Mutating a minibinder against a bacterial DUF5655 domain-containing protein

The target is a bacterial DUF5655 domain-containing protein: MDSSVLLFFEKMPQALPIYEAFTKRLLKELGPVQVKVQKSQIAFSNRYQFAFIWHPSRRFRGRKGVYMVVTFGVSHRIEDSRIEKATEPYPNRWTHHVIVQSADEIDDKLMGWIREAYEFALVK

The starting minibinder is: LKGLTPKQLEFYEEVMMVARPEMAMGGPPKNSPEYKKVEAKIMRKAMKKIKKMAENGEENASFLDLDLNVDDDQ

Predicted starting complex, target first:
């Protein structure tokens, strides 16, 4: 376990198992990925940053058990109940935020979206 | 940025991290006119929310409370 990752999650250790499940699948299933632990996020990139992990310093809208947010970018809006928020900050650039509360939620649907973001970053 | 409480600064940093075009996954090219427009809009929305929080005595906001779509309130 990288000590910078432990430090990143020190105020919300409940997110660490979720992060570990996510990165295990990400690193196994995608091509080359650079992982960068920063003050406010853990970023995943190839040519460009295609996804990042962050956790709120406080609860989202009073939600219990919010432990990790997965954020990723693709060229279109995804319509799914798991998408907590989707915004288009620049034309044809859709940022999606998924709140993940357990390792079980690191599933094929989520990783499929992450793969889509990865492939978009390679060709955009 | 001047005079922000620690909670207001934390909110501002969260918004800029999530919404800045570069951190929002390949927005306009850095230093382009389009980049500057999006960045300025994001900064304005974040500061507007902070001002409203101070006026209303609110200390807890999330980036989820902002609408950062390119087409909102022109």
């Amino acid at each position: 376990m990288d000590s910078s990752v432990l430090l990143f999650f020190e105020k919300m250790p409940q997110a660490l198992p979720i992060y570990e499940a996510f990165t295990k699948r990400l690193l196994k299933e995608l091509g080359p990925v650079q992982v960068k632990v920063q003050k406010s996020q853990i970023a995943f990139s190839n040519r460009y940053q295609f996804a990042f992990i962050w956790h709120p310093s406080r609860r989202f809208r009073g939600r219990k058990g919010v432990y990790m947010v997965v954020t990723f970018g693709v060229s279109h809006r995804i319509e799914d109940s798991r998408i907590e928020k989707a915004t288009e900050p620049y034309p044809n650039r859709w940022t999606h935020h998924v709140i993940v509360q357990s390792a079980d939620e690191i599933d094929d649907k989520l990783m499929g979206w992450i793969r889509e973001a990865y492939e978009f970053a390679l060709v955009k | 940025l001047k005079g922000l409480t620690p909670k207001q600064l934390e909110f501002y940093e969260e918004v800029m991290m999530v919404a800045r075009p570069e951190m929002a996954m390949g927005g306009p090219p850095k230093n382009s006119p389009e980049y500057k427009k999006v960045e300025a809009k994001i900064m304005r929305k974040a500061m507007k929310k902070i001002k409203k929080m101070a006026e209303n005595g609110e200390e807890n906001a999330s980036f989820l409370d902002l609408d950062l779509n390119v087409d909102d309130d022109q």

All structures and outcomes here are computed predictions, so experiments might tell a different story.

We begin with E14→V + M17→I, in the binder's first helix. E14 rests against target W54, and M17 against target S40, Q41 and W54. Predicted affinity is about unchanged, so the starting sequence remains the working design. V14 still meets W54, while I17 keeps only S40, suggesting some latitude in this packing.

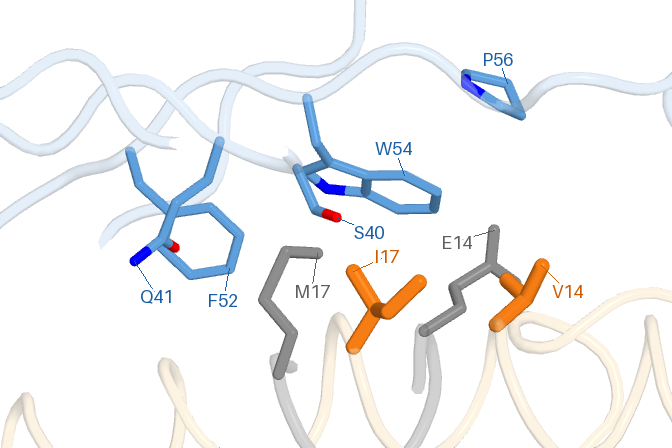
E14→V and M17→I near target S40, Q41 and W54, with old side chains gray, new ones orange and target residues blue. Each close-up shows one of several predicted models, with close polar atoms joined by dashes; the description keeps to bonds found in a majority of the models.

Next is F11→W + M25→D. F11 only grazes target R58, whereas M25 nestles among target Q49, F50, F52 and F72 and makes a backbone hydrogen bond to K124. The mutant comes out behind in the prediction and is dropped. It cannot be placed reliably on the target. Burying a carboxylate among aromatic rings would plausibly be costly, though the tryptophan may contribute.

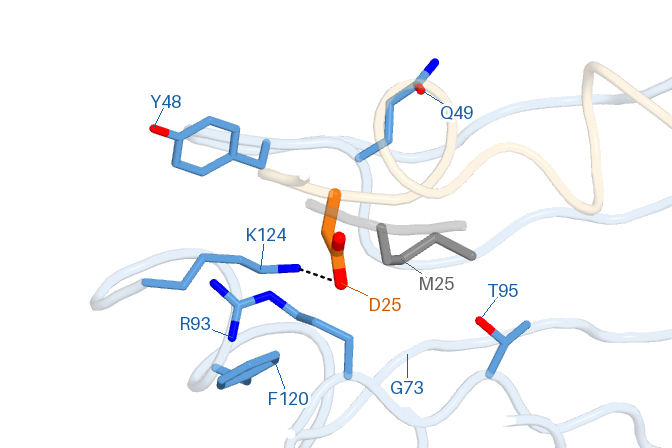
M25→D beside target Q49, T95 and K124.

In P21→M + L64→Y, the helix proline has no lasting target contact, and the loop leucine touches target F60 and K85. The pair is predicted to be advantageous and becomes the working design. M21 reaches target Q41, F52, W54 and T71, Y64 adds target E84, and binder E22 now engages target T87 and P89. Methionine may both cover the aromatic surface and regularize the helix, but its contribution is not isolated.

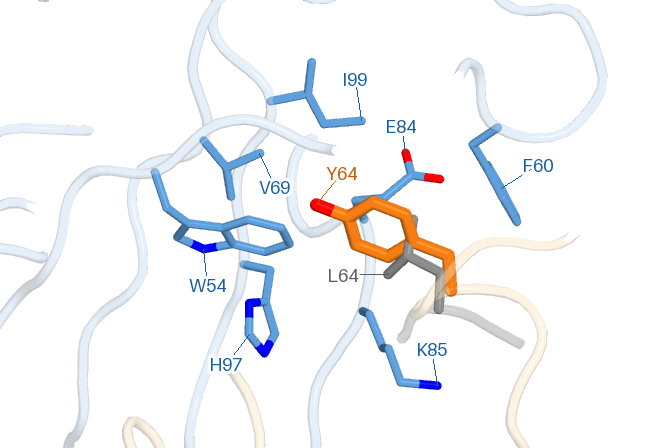
L64→Y among target F60, E84 and K85.

M17→K + S62→G changes a methionine lying against target S40 and W54, and a loop serine skimming target R58 and F60. The prediction is essentially level, and neither is kept. K17 retains only S40, and G62 has no steady partner. Binder Y64 trades packing on target E84 and K85 for hydrogen bonds to the backbone of R59 and R61, perhaps balancing the losses.

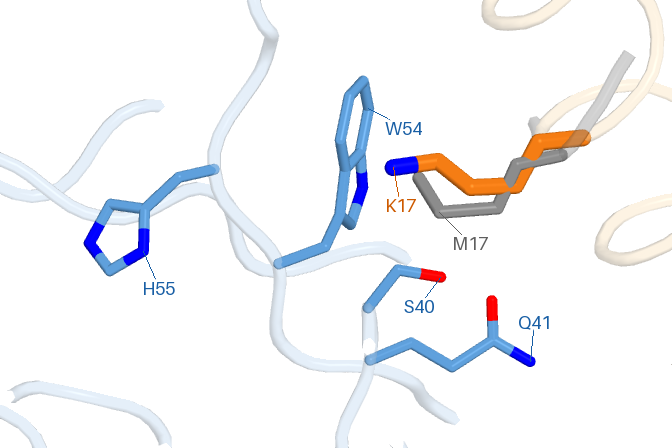
M17→K near target S40 and W54.

Then comes E14→P + E22→M. E14 touches target W54 and P56 and hydrogen-bonds to S57; E22 hydrogen-bonds to target T87 and H97 and leans on P89 and T95. The pair is predicted to be tolerated, without displacing the working design. The binder shifts, putting P14 against target F60 and M22 against T87 and P89. Contacts gained and lost elsewhere may cancel out.

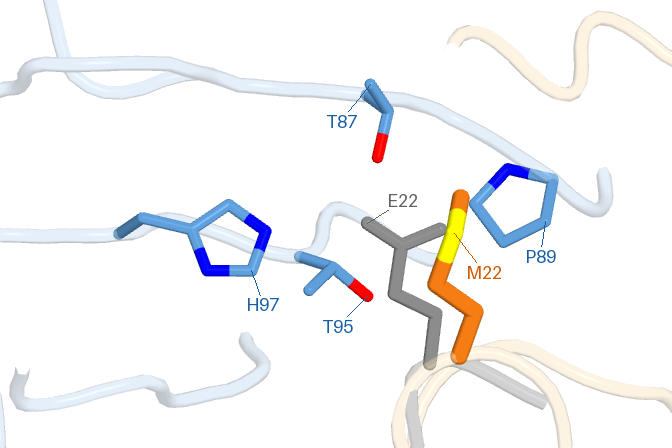
E22→M with target T87, P89, T95 and H97.

E14→K + A24→S replaces the same glutamate by target W54 and S57, along with an alanine at the fringe of target Q49 and F52. Predicted affinity hardly moves, and the working design stands. K14 keeps W54 and hydrogen-bonds to the target H55 backbone, while S24 bonds to Q49. Position 14 apparently does not require a negative charge.

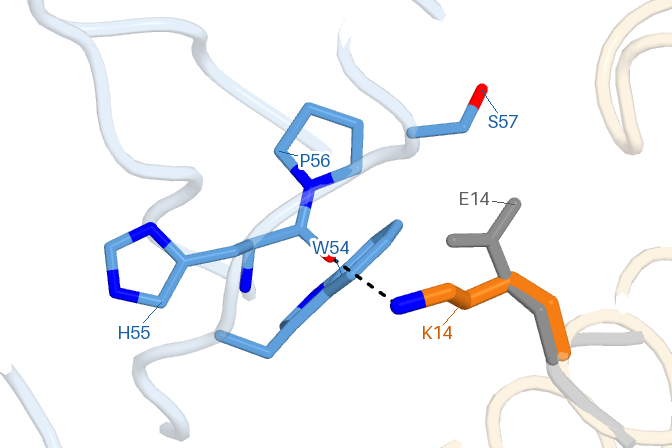
E14→K alongside target W54, H55 and S57.

G26→L + S62→F enlarges two loop residues: G26 brushes target Y90, R93 and K124, and S62 brushes target R58 and F60. The result is a predicted tie, and both are left behind. L26 meets target G73, R93, W94, T95 and F120, and F62 lies against R58. The contacts do not explain why this extra packing brings no gain.

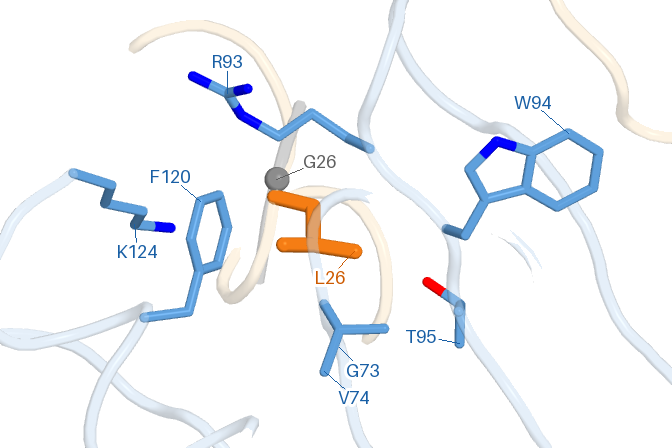
G26→L near target R93, W94, T95 and F120.

In E22→K + E59→D, the first glutamate hydrogen-bonds to target T87 and H97, while the second scarcely reaches target R58. Predicted affinity is lower, and the mutant is discarded. The binder docks differently, with K22 bonding to target Q41 and lying on F52 and W54, and D59 disengaged. Lysine cannot accept hydrogen bonds as glutamate does, which may unsettle the earlier arrangement.

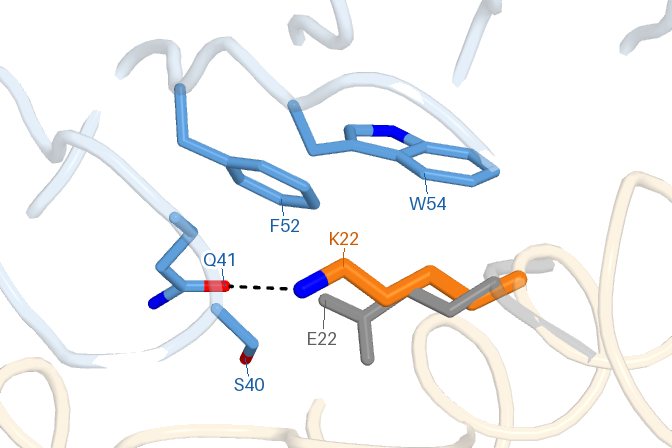
E22→K near target Q41, F52 and W54, with the old binder superposed on the new pose.

E59→W + V70→E alters that glutamate near target R58 and a loop valine touching target P89. The pair is neutral in the prediction and is not adopted. W59 makes a backbone hydrogen bond to R58, E70 leaves P89, and binder L68 picks up target T87. The valine contact seems replaceable.

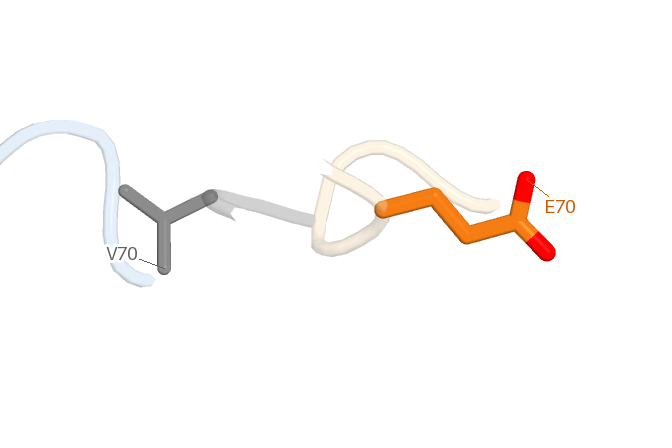
V70→E, with the old binder superposed on the new pose and no target residue close enough to draw.

N60→D + Y64→L changes an asparagine grazing target R58 and R59, and restores leucine where tyrosine touches target F60, E84 and K85. This mutant comes out ahead in the prediction and becomes the working design. L64 keeps the same partners, and D60 only skims R59. A negative charge near those arginines could help, but the contacts do not settle which mutation matters.

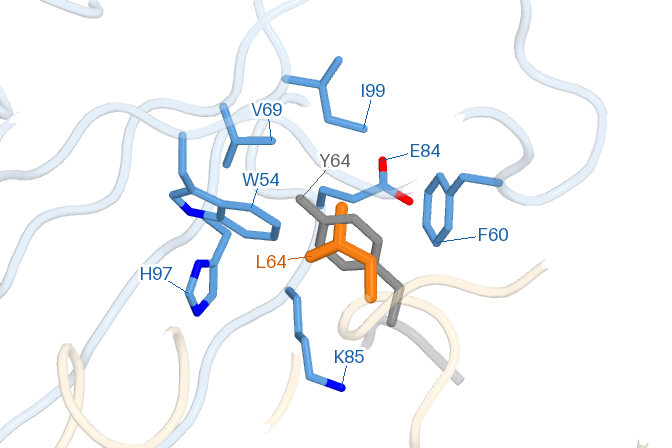
Y64→L among target F60, E84 and K85.

A19→S + R20→G concerns first-helix residues with no persistent target contact. Predicted affinity is higher, and both are carried forward. Neither new residue engages the target, and binder K7 now approaches the like-charged target R58, hardly an obvious benefit. The contacts leave this gain unexplained.

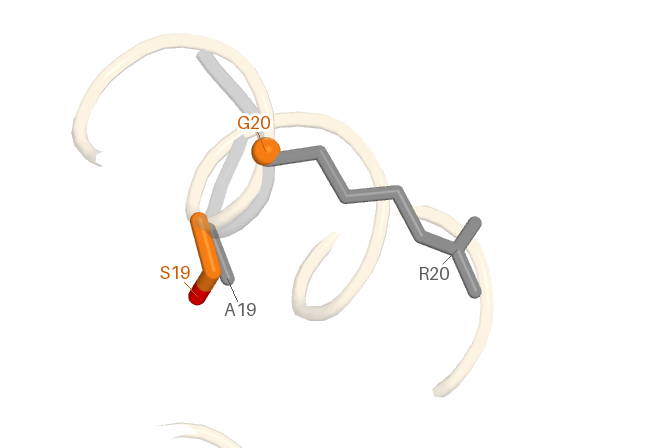
A19→S and R20→G, with no target residue close enough to draw.

With E22→M + V70→A, we return to the glutamate bonded to target T87 and H97; V70 is by now off the target. The pair is predicted to be advantageous and joins the working design. M22 gives up the hydrogen bonds but lies against target T87, P89 and T95, A70 stays free, and binder L64 gains a backbone hydrogen bond to target K85. A nonpolar chain may suit the proline ring and threonine methyls, although M22 brought no gain alongside P14, so context or A70 could matter.

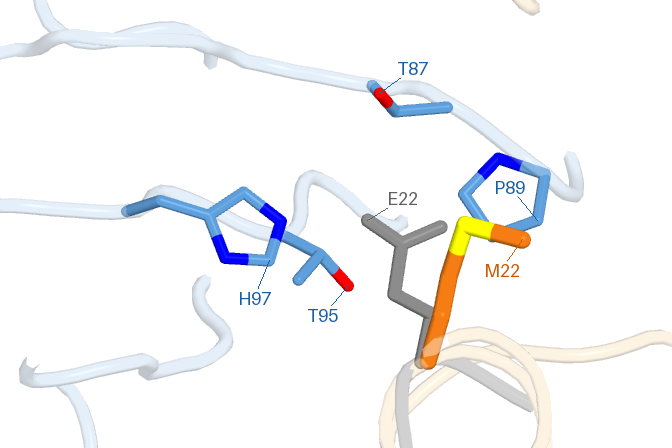
E22→M beside target T87, P89 and T95.

In D60→T + A61→L, the aspartate now forms a salt bridge with target R58, and the alanine has no regular partner. The pair is predicted to be damaging and is set aside. Both new residues merely brush R58, and binder M25 loses target T71. The missing charge pair may contribute, as may leucine's bulk in the loop.

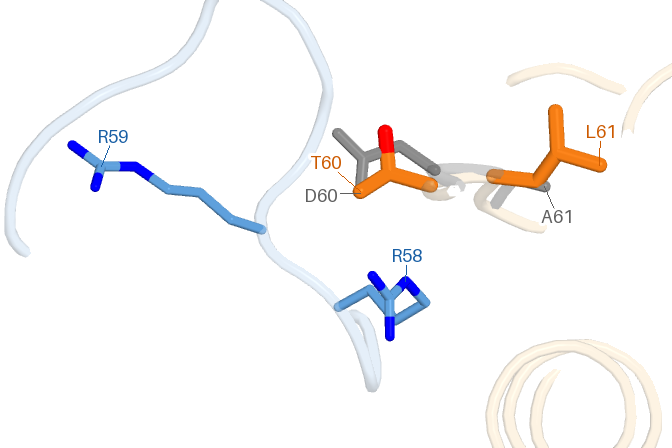
D60→T and A61→L near target R58 and R59.

G27→Y + D60→Y replaces a loop glycine skimming target P89 and Y90, plus the aspartate paired with target R58. Predicted affinity is far lower, so neither is kept. Y27 hardly reaches Y90, while Y60 lies along R58 and hydrogen-bonds to it. Binder M21 slips off target W54, and binder M25 off target T71, suggesting that one or both rings disturb the seating of the helix.

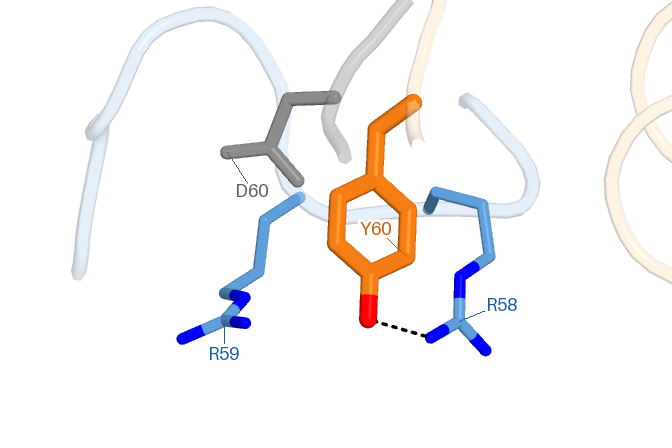
D60→Y beside target R58 and R59.

G20→N + M21→P changes a glycine clear of the target and the methionine covering target Q41, F52 and W54. The mutant comes out far behind in the prediction and is dropped. N20 remains unengaged, and P21 keeps Q41 and F52 but misses W54. Proline's short reach and missing backbone NH are likely liabilities in this helix, though asparagine may share the blame.

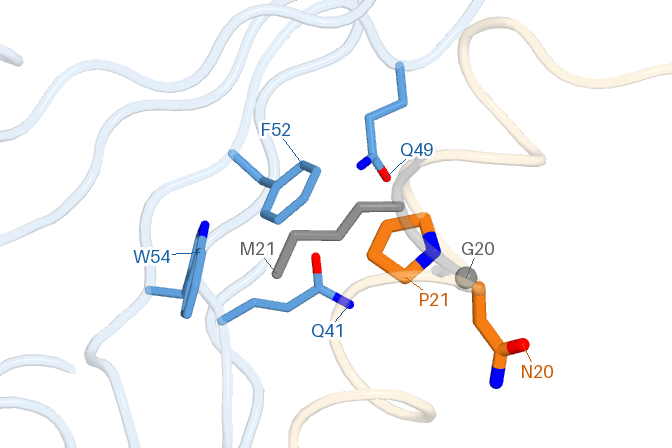
G20→N and M21→P near target Q41, F52 and W54.

In M25→W + D60→Q, the methionine sits against target F50, F52, T71, F72 and T95, and the aspartate pairs with target R58. The mutations are predicted to be tolerated, leaving the working design as it is. W25 keeps the backbone hydrogen bond to target K124 but occupies a neighboring patch including R93, W94 and F120. Q60 rests against R58, and binder D65 takes over the salt bridge, which may explain why D60 is dispensable here.

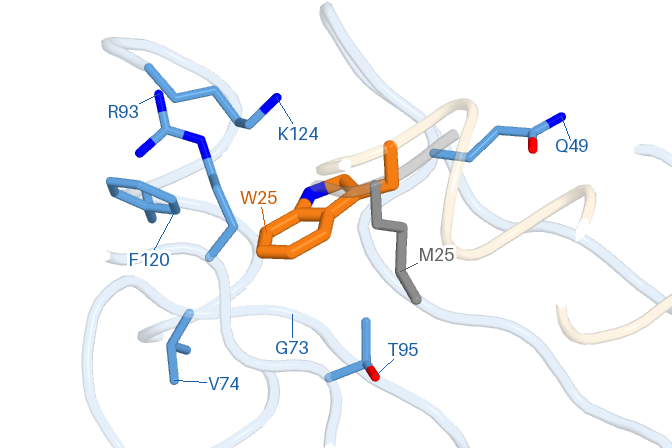
M25→W among target R93, T95, F120 and K124.

M25→D + S62→M changes that methionine among the target's phenylalanines, and a serine now touching target F60. The pair is predicted to be severely damaging and is rejected. No dependable bound arrangement emerges. Both mutants carrying D25 share this problem, while W25 is accommodated, suggesting that the site needs a sizeable nonpolar group.

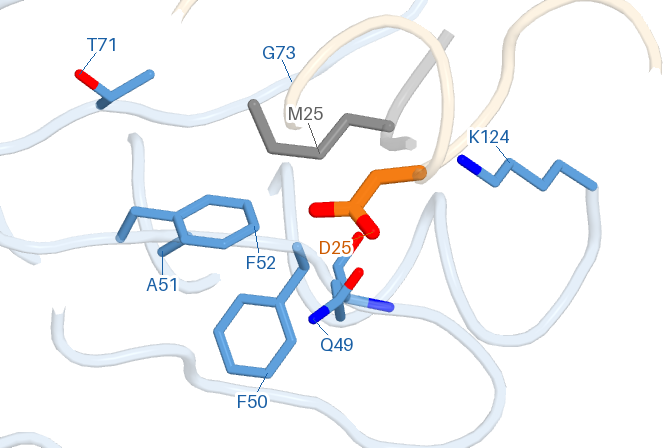
M25→D near target F50, F52 and T71, with the mutant superposed on the earlier design's pose.

The best design overall carries A19→S + R20→G + P21→M + E22→M + N60→D + V70→A. It comes out far ahead of the start in the prediction, with a confidently modelled interface.

Its sequence is: LKGLTPKQLEFYEEVMMVSGMMMAMGGPPKNSPEYKKVEAKIMRKAMKKIKKMAENGEEDASFLDLDLNADDDQ

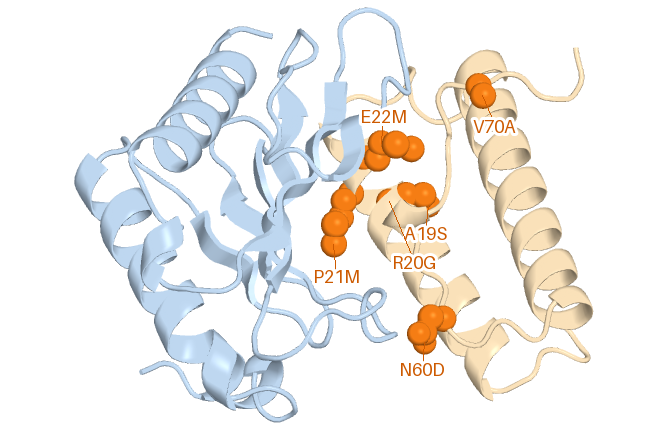
The whole final complex, with the target pale blue, the binder pale orange and side chains that differ from the start as orange spheres.

For this target, the predictions favor a nonpolar helix face laid across its strands. Binder M17, V18 and M21 cover target W54, with M21 also reaching F52. Binder M22 lies on target T87, P89 and T95, and binder M25 sits among target F50, F52 and F72. Long, flexible hydrophobic chains suit positions 21, 22 and 25, with tryptophan also accepted at 25, while 14 and 17 are more permissive.

In the binder's C-terminal loop, the predictions favor an acid such as D60 near target R58, and nonpolar side chains at 63 and 64 against target H97, with L64 also covering W54, F60 and I99. Hydrogen bonds with target K85, A86 and E88 appear to hold this loop in place. The substitutions to avoid, each tested only in paired mutations, are aspartate at 25, proline at 21, lysine at 22, tyrosines at 27 and 60, and threonine at 60 with leucine at 61. Simply adding bulk at the loop positions around this core brings no predicted gain.